The target is Cmr5, a protein of the type III-B CRISPR system of Thermomicrobium. Its site is a largely helical surface where aromatic side chains and alanines lie among charged and polar residues.

Target sequence: MSQSQTRAQSHQRTLEQRRAAAAWQCVEAVRKTPYADEYGQLAREAASLVQMHGLGQTLAFLKAKAKEKENEHQHLARDLSRWVSRQLLGEARDDLREWIVNQATVAEYRRATLEALAFLTWLKRFAEAELVKE

Starting 64-residue minibinder: SERERLYEAFTDRFVEIEDEEEAAELFLEFERNHGFDPDFRARVLRAYKKIFGDSELLRELERQ

Folding the sequences together gives this model.
Amino acid sequence: MSQSQTRAQSHQRTLEQRRAAAAWQCVEAVRKTPYADEYGQLAREAASLVQMHGLGQTLAFLKAKAKEKENEHQHLARDLSRWVSRQLLGEARDDLREWIVNQATVAEYRRATLEALAFLTWLKRFAEAELVKE
Amino acid sequence: SERERLYEAFTDRFVEIEDEEEAAELFLEFERNHGFDPDFRARVLRAYKKIFGDSELLRELERQ
Repeated sequence: MSQSQTRAQSHQRTLEQRRAAAAWQCVEAVRKTPYADEYGQLAREAASLVQMHGLGQTLAFLKAKAKEKENEHQHLARDLSRWVSRQLLGEARDDLREWIVNQATVAEYRRATLEALAFLTWLKRFAEAELVKE
Repeated sequence: SERERLYEAFTDRFVEIEDEEEAAELFLEFERNHGFDPDFRARVLRAYKKIFGDSELLRELERQ
């Protein structure tokens, strides 16, 4: 009996665990940037922005605030876009706005929004635990 | 630096691991082969706990 085959097939991470791991990776990557603290503060608010304005409007807001610079707004927009596109499209995209406007069905957009909220809950948890709050 | 590259590689593998037993083995293998800086070790164990919970494997990793 192959123990490696049995283990691999019966022990896959849950979606929730994958969300958590991806969020941790994002926080670890942003830790090295000069805007890590600002990213952490923004991550605490991001789910509320999506709840109030929707995913598409939130991404547009973040990109407008980024002003084409590499800062906390750009980094969060990219992290969110990459996670959601990986889940819904099978490939990571740095900017999901074109897909939202031109390709997403109503059902796909709703799934994308729910996935964004679930991921941002984990991102907030890791940002609170791991990023500087000053 | 080589240390930063090793930590990036560890993090990438840790995110890709499919179950807790494999994640624990990755941690032990990395510690055996390279060792951990105390700060990075602590961050990994905190993430492990959030991802997998306060499991028996986590408690084994935390022991000296």

All structures and effects on binding described here are computed, not measured.

At the start, binder Thr11 and Phe14 in helix 1 and Val44 and Ala47 in helix 3 gather around target Trp24. The loop after helix 1 hydrogen-bonds to target Arg13, while binder Glu8, Arg43 and Arg46 form salt bridges with target Lys32, Glu28 and Glu130, respectively. Every swap is made in the binder, on the running best.

Round 1 swaps aspartate 19 to tryptophan and phenylalanine 52 to aspartate. Predicted binding is greatly reduced. The original residues only graze the target, and the variant cannot be placed reliably, so contacts do not explain the loss.

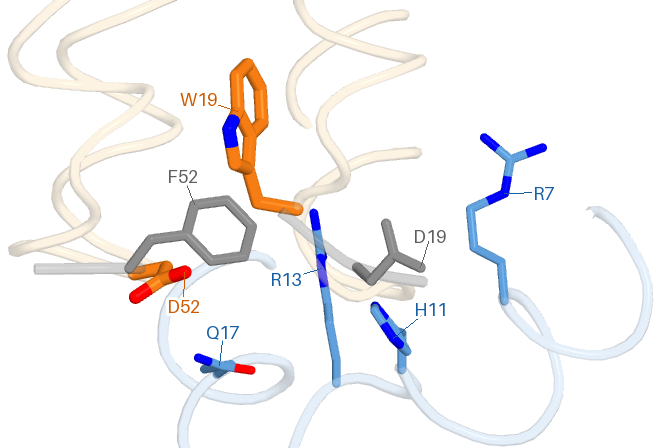
Aspartate 19 to tryptophan and phenylalanine 52 to aspartate, overlaid on the earlier pose, with old side chains gray, new ones orange, and target Arg7, His11, Arg13 and Gln17 blue. These views use one predicted model apiece and draw its polar contacts as dashes; the discussion ignores those that don't recur across predictions.

Round 2 changes threonine 11 to isoleucine and glutamate 18 to aspartate. Predicted affinity increases, and both swaps are carried forward. The more hydrophobic Ile11 keeps the contact with target Trp24 and extends to Gln25 and Glu28. In the loop, Asp18 retains the backbone hydrogen bond with target Arg13, adding packing against Gln12 and Arg13 and a salt bridge to Arg18. Either swap, or both, could be responsible.

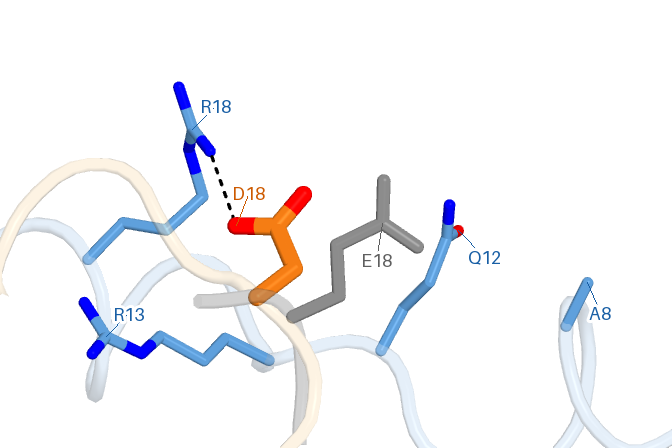
Glutamate 18 to aspartate, beside target Gln12, Arg13 and Arg18.

In round 3, valine 15 to leucine and arginine 43 to tyrosine together have a strongly negative predicted effect. Val15 in helix 1 rests on target Ala21, Trp24 and Gln25, and Arg43 in helix 3 pairs with target Glu28. No dependable complex emerges, though crowding by leucine and loss of the charge pair are both plausible causes.

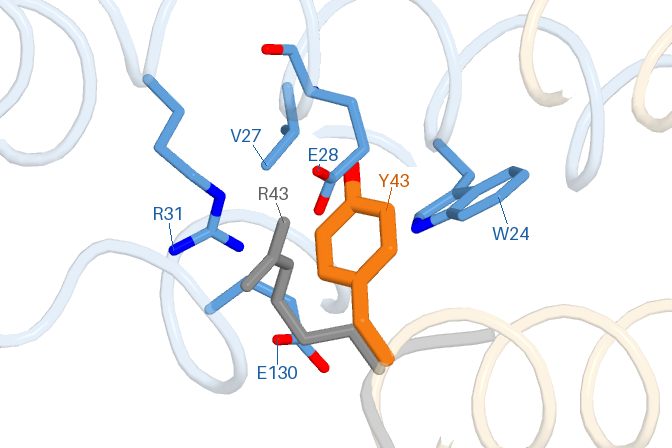
Arginine 43 to tyrosine, overlaid on the earlier pose near target Glu28, Arg31 and Glu130.

Round 4 swaps alanine 47 to leucine, which is predicted to impair binding severely. The alanine's methyl group lies against target Trp24 and Phe126. The variant finds no convincing placement, suggesting that these rings leave little room for a larger side chain.

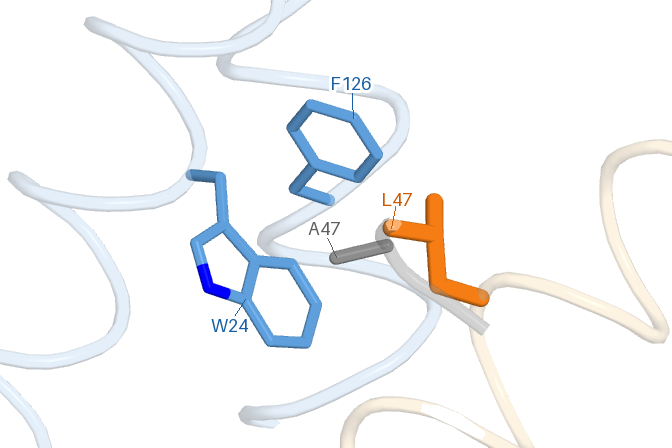
Alanine 47 to leucine, with target Trp24 and Phe126.

Round 5 takes aspartate 19 to glutamine, and predicted affinity decreases sharply. In the running best, this loop aspartate now forms a salt bridge with target Arg7 and leans on His11. Neutral glutamine cannot supply that charge, which may be why the variant's position becomes uncertain.

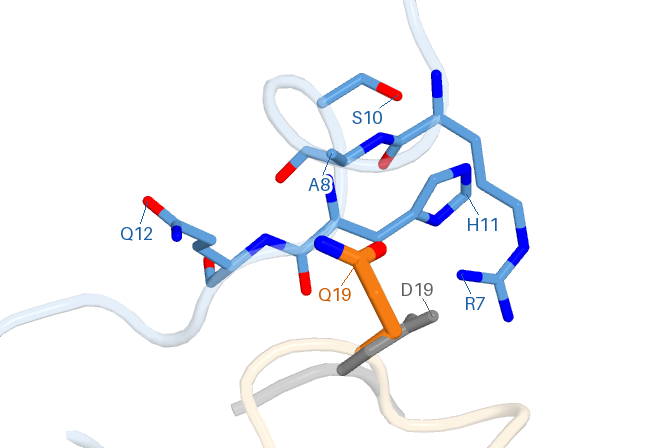
Aspartate 19 to glutamine, overlaid on the earlier pose near target Arg7 and His11.

Round 6 combines aspartate 18 to tryptophan with glutamate 20 to glutamine. Predicted binding is reduced. Trp18 lies against target Arg18 but gives up the salt bridge and the backbone bond with Arg13. Position 20, in helix 2, loses only a faint touch on target His11, so the loop swap seems the likelier cause, though it is not isolated.

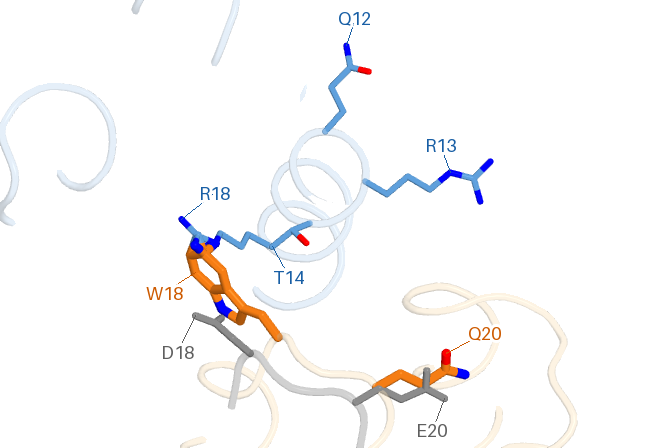
Aspartate 18 to tryptophan and glutamate 20 to glutamine, with target Gln12, Arg13 and Arg18.

Round 7 returns aspartate 18 to glutamate. Predicted binding is essentially unchanged, and Asp18 stays. Glutamate also bonds to the backbone of target Arg13 and pairs with Arg18, so either acid appears to serve. This points to Ile11 as the main source of the gain in round 2.

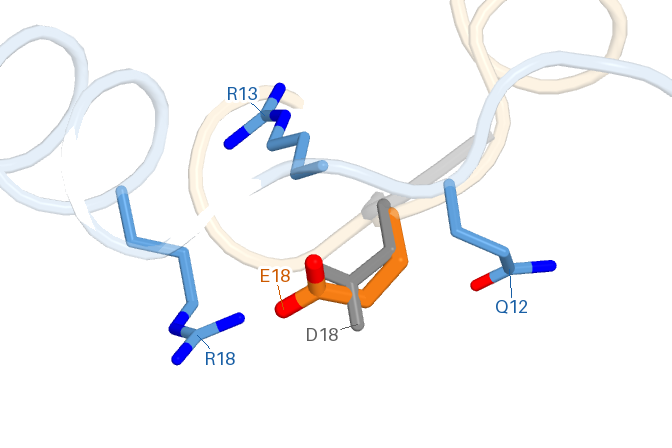
Aspartate 18 to glutamate, beside target Gln12, Arg13 and Arg18.

Round 8 swaps isoleucine 17 to leucine and aspartate 18 to alanine. The predicted effect is strongly negative. Both loop positions keep their backbone bonds to target Arg13, but alanine cannot pair with Arg18. Farther away, binder Arg43 and Ala47 lose packing on target Glu28 and Phe126. New contacts with target Lys32 and Glu130 apparently do not compensate.

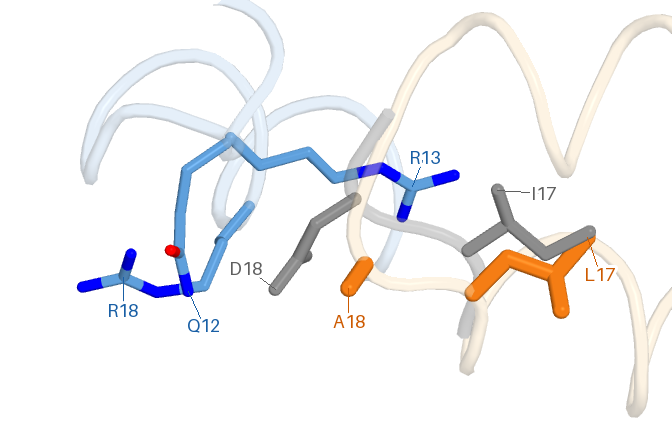
Isoleucine 17 to leucine and aspartate 18 to alanine, near target Gln12, Arg13 and Arg18.

In round 9, glutamate 21 to valine and lysine 50 to glutamine leave predicted affinity about the same, and neither is kept. Glu21 in helix 2 has only a glancing contact with target His11 to lose, while Gln50 in helix 3 sits on target Phe126 as lysine does.

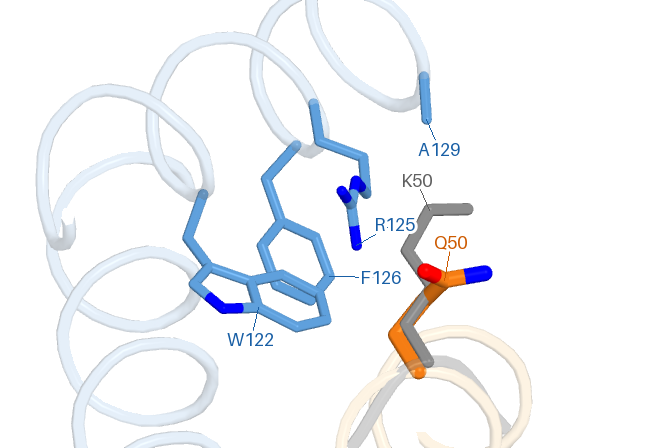
Lysine 50 to glutamine, with target Trp122, Arg125 and Phe126.

Round 10 changes arginine 43 to histidine and isoleucine 51 to phenylalanine. Predicted affinity decreases steeply, with no trustworthy arrangement of the chains. Histidine, shorter and mostly neutral, is probably a poor partner for target Glu28. Ile51 in helix 3 fits against target Gln17, Ala20 and Ala21, where a rigid ring may be too bulky.

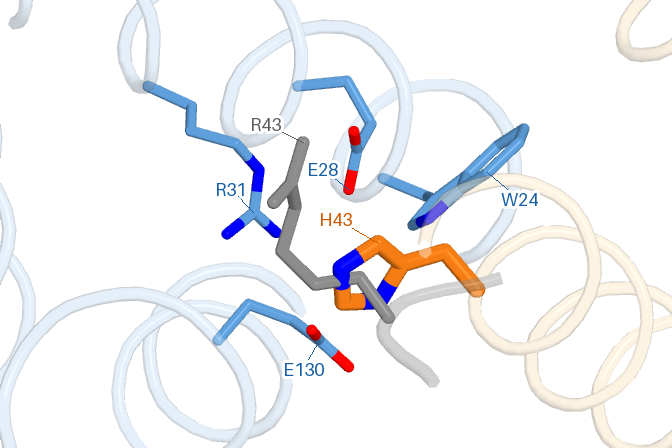
Arginine 43 to histidine, among target Trp24, Glu28, Arg31 and Glu130.

Round 11 swaps valine 15 to glutamine and is predicted to impair binding greatly. The variant has no reliable placement. A longer, polar side chain presumably fits poorly where valine nestles against target Ala21, Trp24 and Gln25.

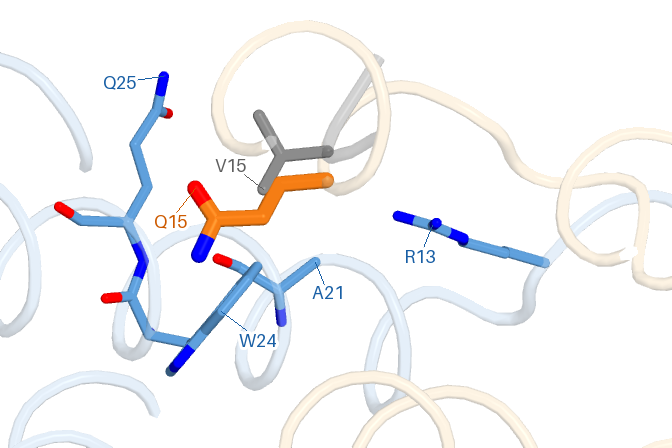
Valine 15 to glutamine, overlaid on the earlier pose near target Ala21, Trp24 and Gln25.

Round 12 pairs aspartate 18 to tryptophan with isoleucine 51 to leucine. Predicted binding is much reduced. Trp18 again forfeits the salt bridge to target Arg18 and the backbone bond with Arg13, a residue that also loses contacts with binder Phe14 and Phe52. Leu51 still hydrogen-bonds to target Gln17 but no longer packs against it, which may add to the cost.

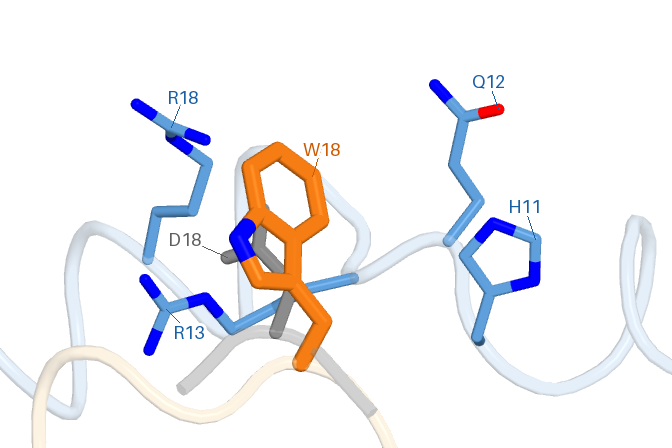
Aspartate 18 to tryptophan, with target His11, Gln12, Arg13 and Arg18.

Round 13 swaps lysine 50 to methionine. This is predicted to improve binding, and the variant becomes the running best. Where lysine packs only against target Phe126, methionine also reaches Trp122 and Arg125, and binder Arg43 gains contact with target Glu130. Since neutral glutamine brings no gain in round 9, albeit alongside another swap, the benefit probably comes from flexible, nonpolar packing more than from removing a charge.

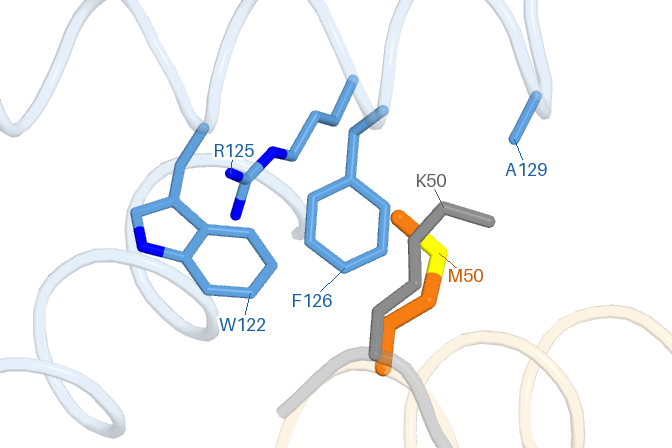
Lysine 50 to methionine, with target Trp122, Arg125 and Phe126.

Round 14 takes glutamate 21 to arginine. The predicted effect is roughly neutral, so the swap is dropped. A faint contact with target Arg7 gives way to one with His11, whose backbone also bonds to that of binder Glu20. Tolerance of a reversed charge suggests that position 21 is peripheral.

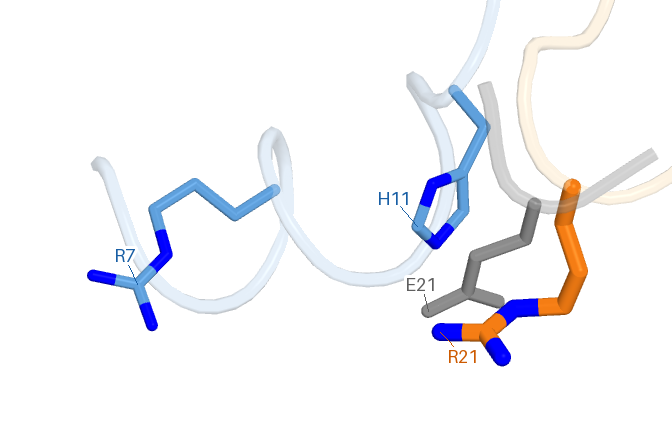
Glutamate 21 to arginine, near target Arg7 and His11.

In round 15, isoleucine 11 to arginine and arginine 43 to methionine greatly reduce predicted binding, leaving the complex poorly defined. One swap puts a charge into the packing on target Trp24, and the other removes the charge that pairs with target Glu28. Their effects cannot be separated.

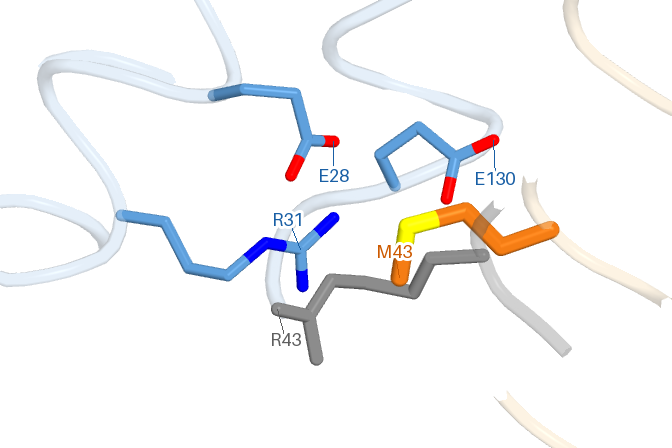
Arginine 43 to methionine, beside target Glu28, Arg31 and Glu130.

Round 16 swaps valine 15 to alanine. Predicted affinity holds about level, and valine remains. Alanine loses contact with target Ala21, keeps Gln25 and gains a backbone hydrogen bond to Arg13. Set beside the leucine and glutamine variants, this suggests that the position accepts shrinking more readily than growth.

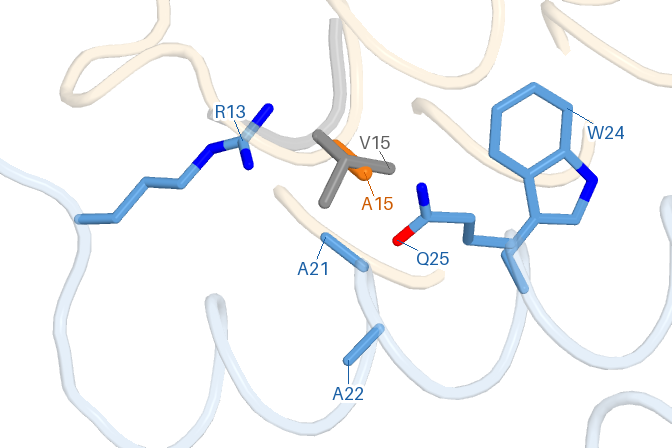
Valine 15 to alanine, with target Arg13, Ala21, Trp24 and Gln25.

Round 17 combines glutamate 21 to aspartate with alanine 47 to leucine. The predicted effect is heavily negative, and no clear binding position emerges. Glu21 hardly meets the target, whereas Leu47 alone causes a similar loss in round 4, so crowding at target Trp24 and Phe126 is the likely explanation.

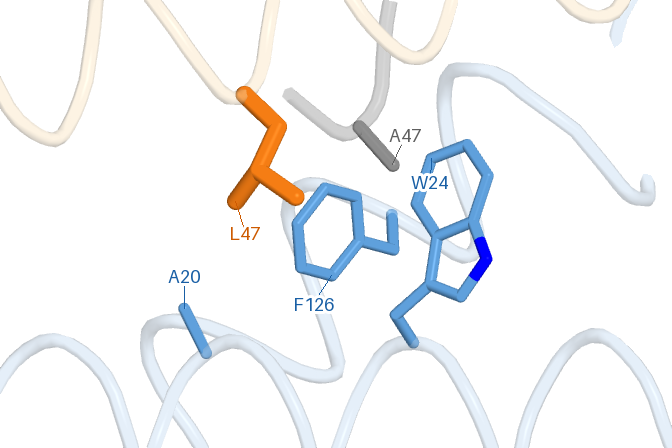
Alanine 47 to leucine, near target Ala20, Trp24 and Phe126.

Round 18 changes phenylalanine 40 to lysine and arginine 43 to lysine. Predicted affinity decreases sharply. Although still positive, Lys43 loses the salt bridge to target Glu28 and the contact with Glu130 while staying near the like-charged Arg31. Lys40, also in helix 3, loses phenylalanine's light touch on target Glu28 and may contribute too.

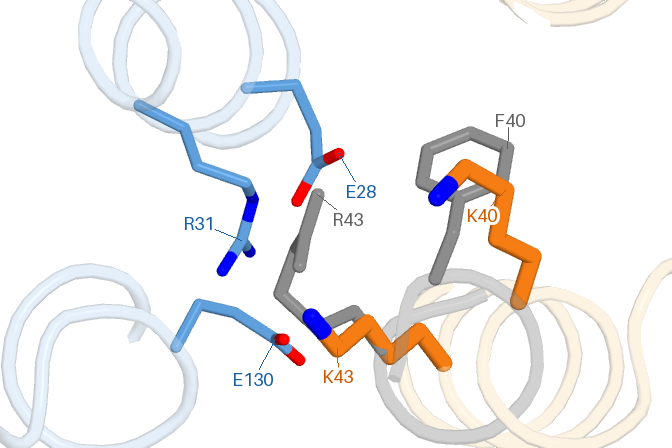
Phenylalanine 40 to lysine and arginine 43 to lysine, with target Glu28, Arg31 and Glu130.

Round 19 swaps phenylalanine 14 to arginine, and predicted binding is severely reduced. The variant cannot be positioned with confidence. Phe14 lies against target Trp24, where a charged chain is probably a poor substitute for a nonpolar ring.

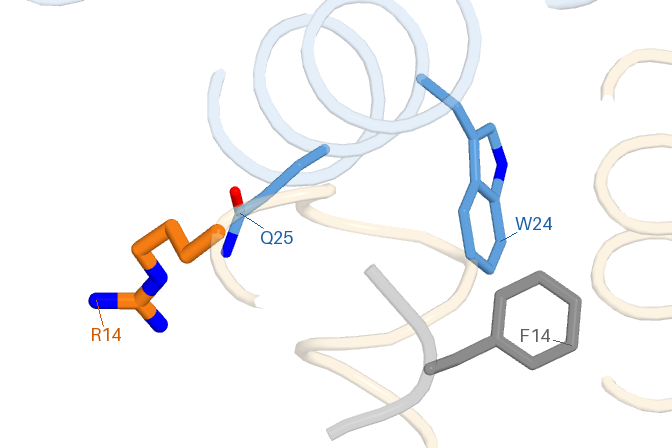
Phenylalanine 14 to arginine, overlaid on the earlier pose near target Trp24 and Gln25.

The best design overall is that of round 13, carrying threonine 11 to isoleucine, glutamate 18 to aspartate and lysine 50 to methionine. Its predicted binding is greatly improved over the start, and its interface is modelled with confidence.

Final sequence: SERERLYEAFIDRFVEIDDEEEAAELFLEFERNHGFDPDFRARVLRAYKMIFGDSELLRELERQ

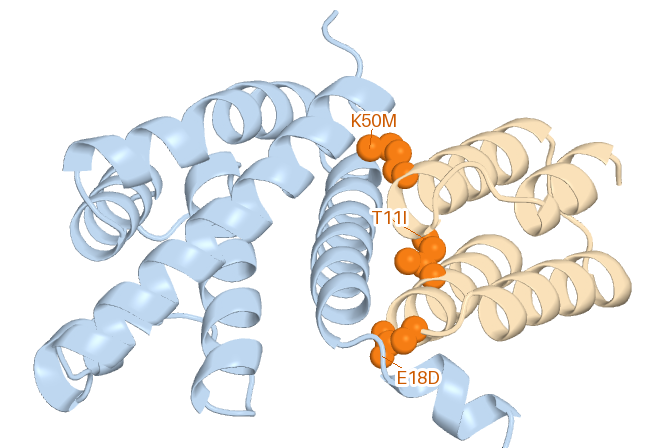
The final complex, with the target pale blue, the binder pale orange and the side chains that differ from the start as orange spheres.

For this target, the predictions favor nonpolar cover over its aromatic residues: binder Ile11, Phe14 and Val44 on target Trp24, and binder Met50 across target Trp122, Arg125 and Phe126. Close approaches appear to need small side chains, with alanine at binder position 47 and valine or alanine at 15, while Ile51 covers target Ala20 and Ala21. Around this core, they favor an acid at 18 for target Arg18, aspartate at 19 near target Arg7, and arginine at 43 for target Glu28, although positions 43 and 51 are never changed alone. Binder position 21 appears permissive. The changes to avoid are added bulk at 15 or 47, charge in the packing around target Trp24, and loss of the loop's acids.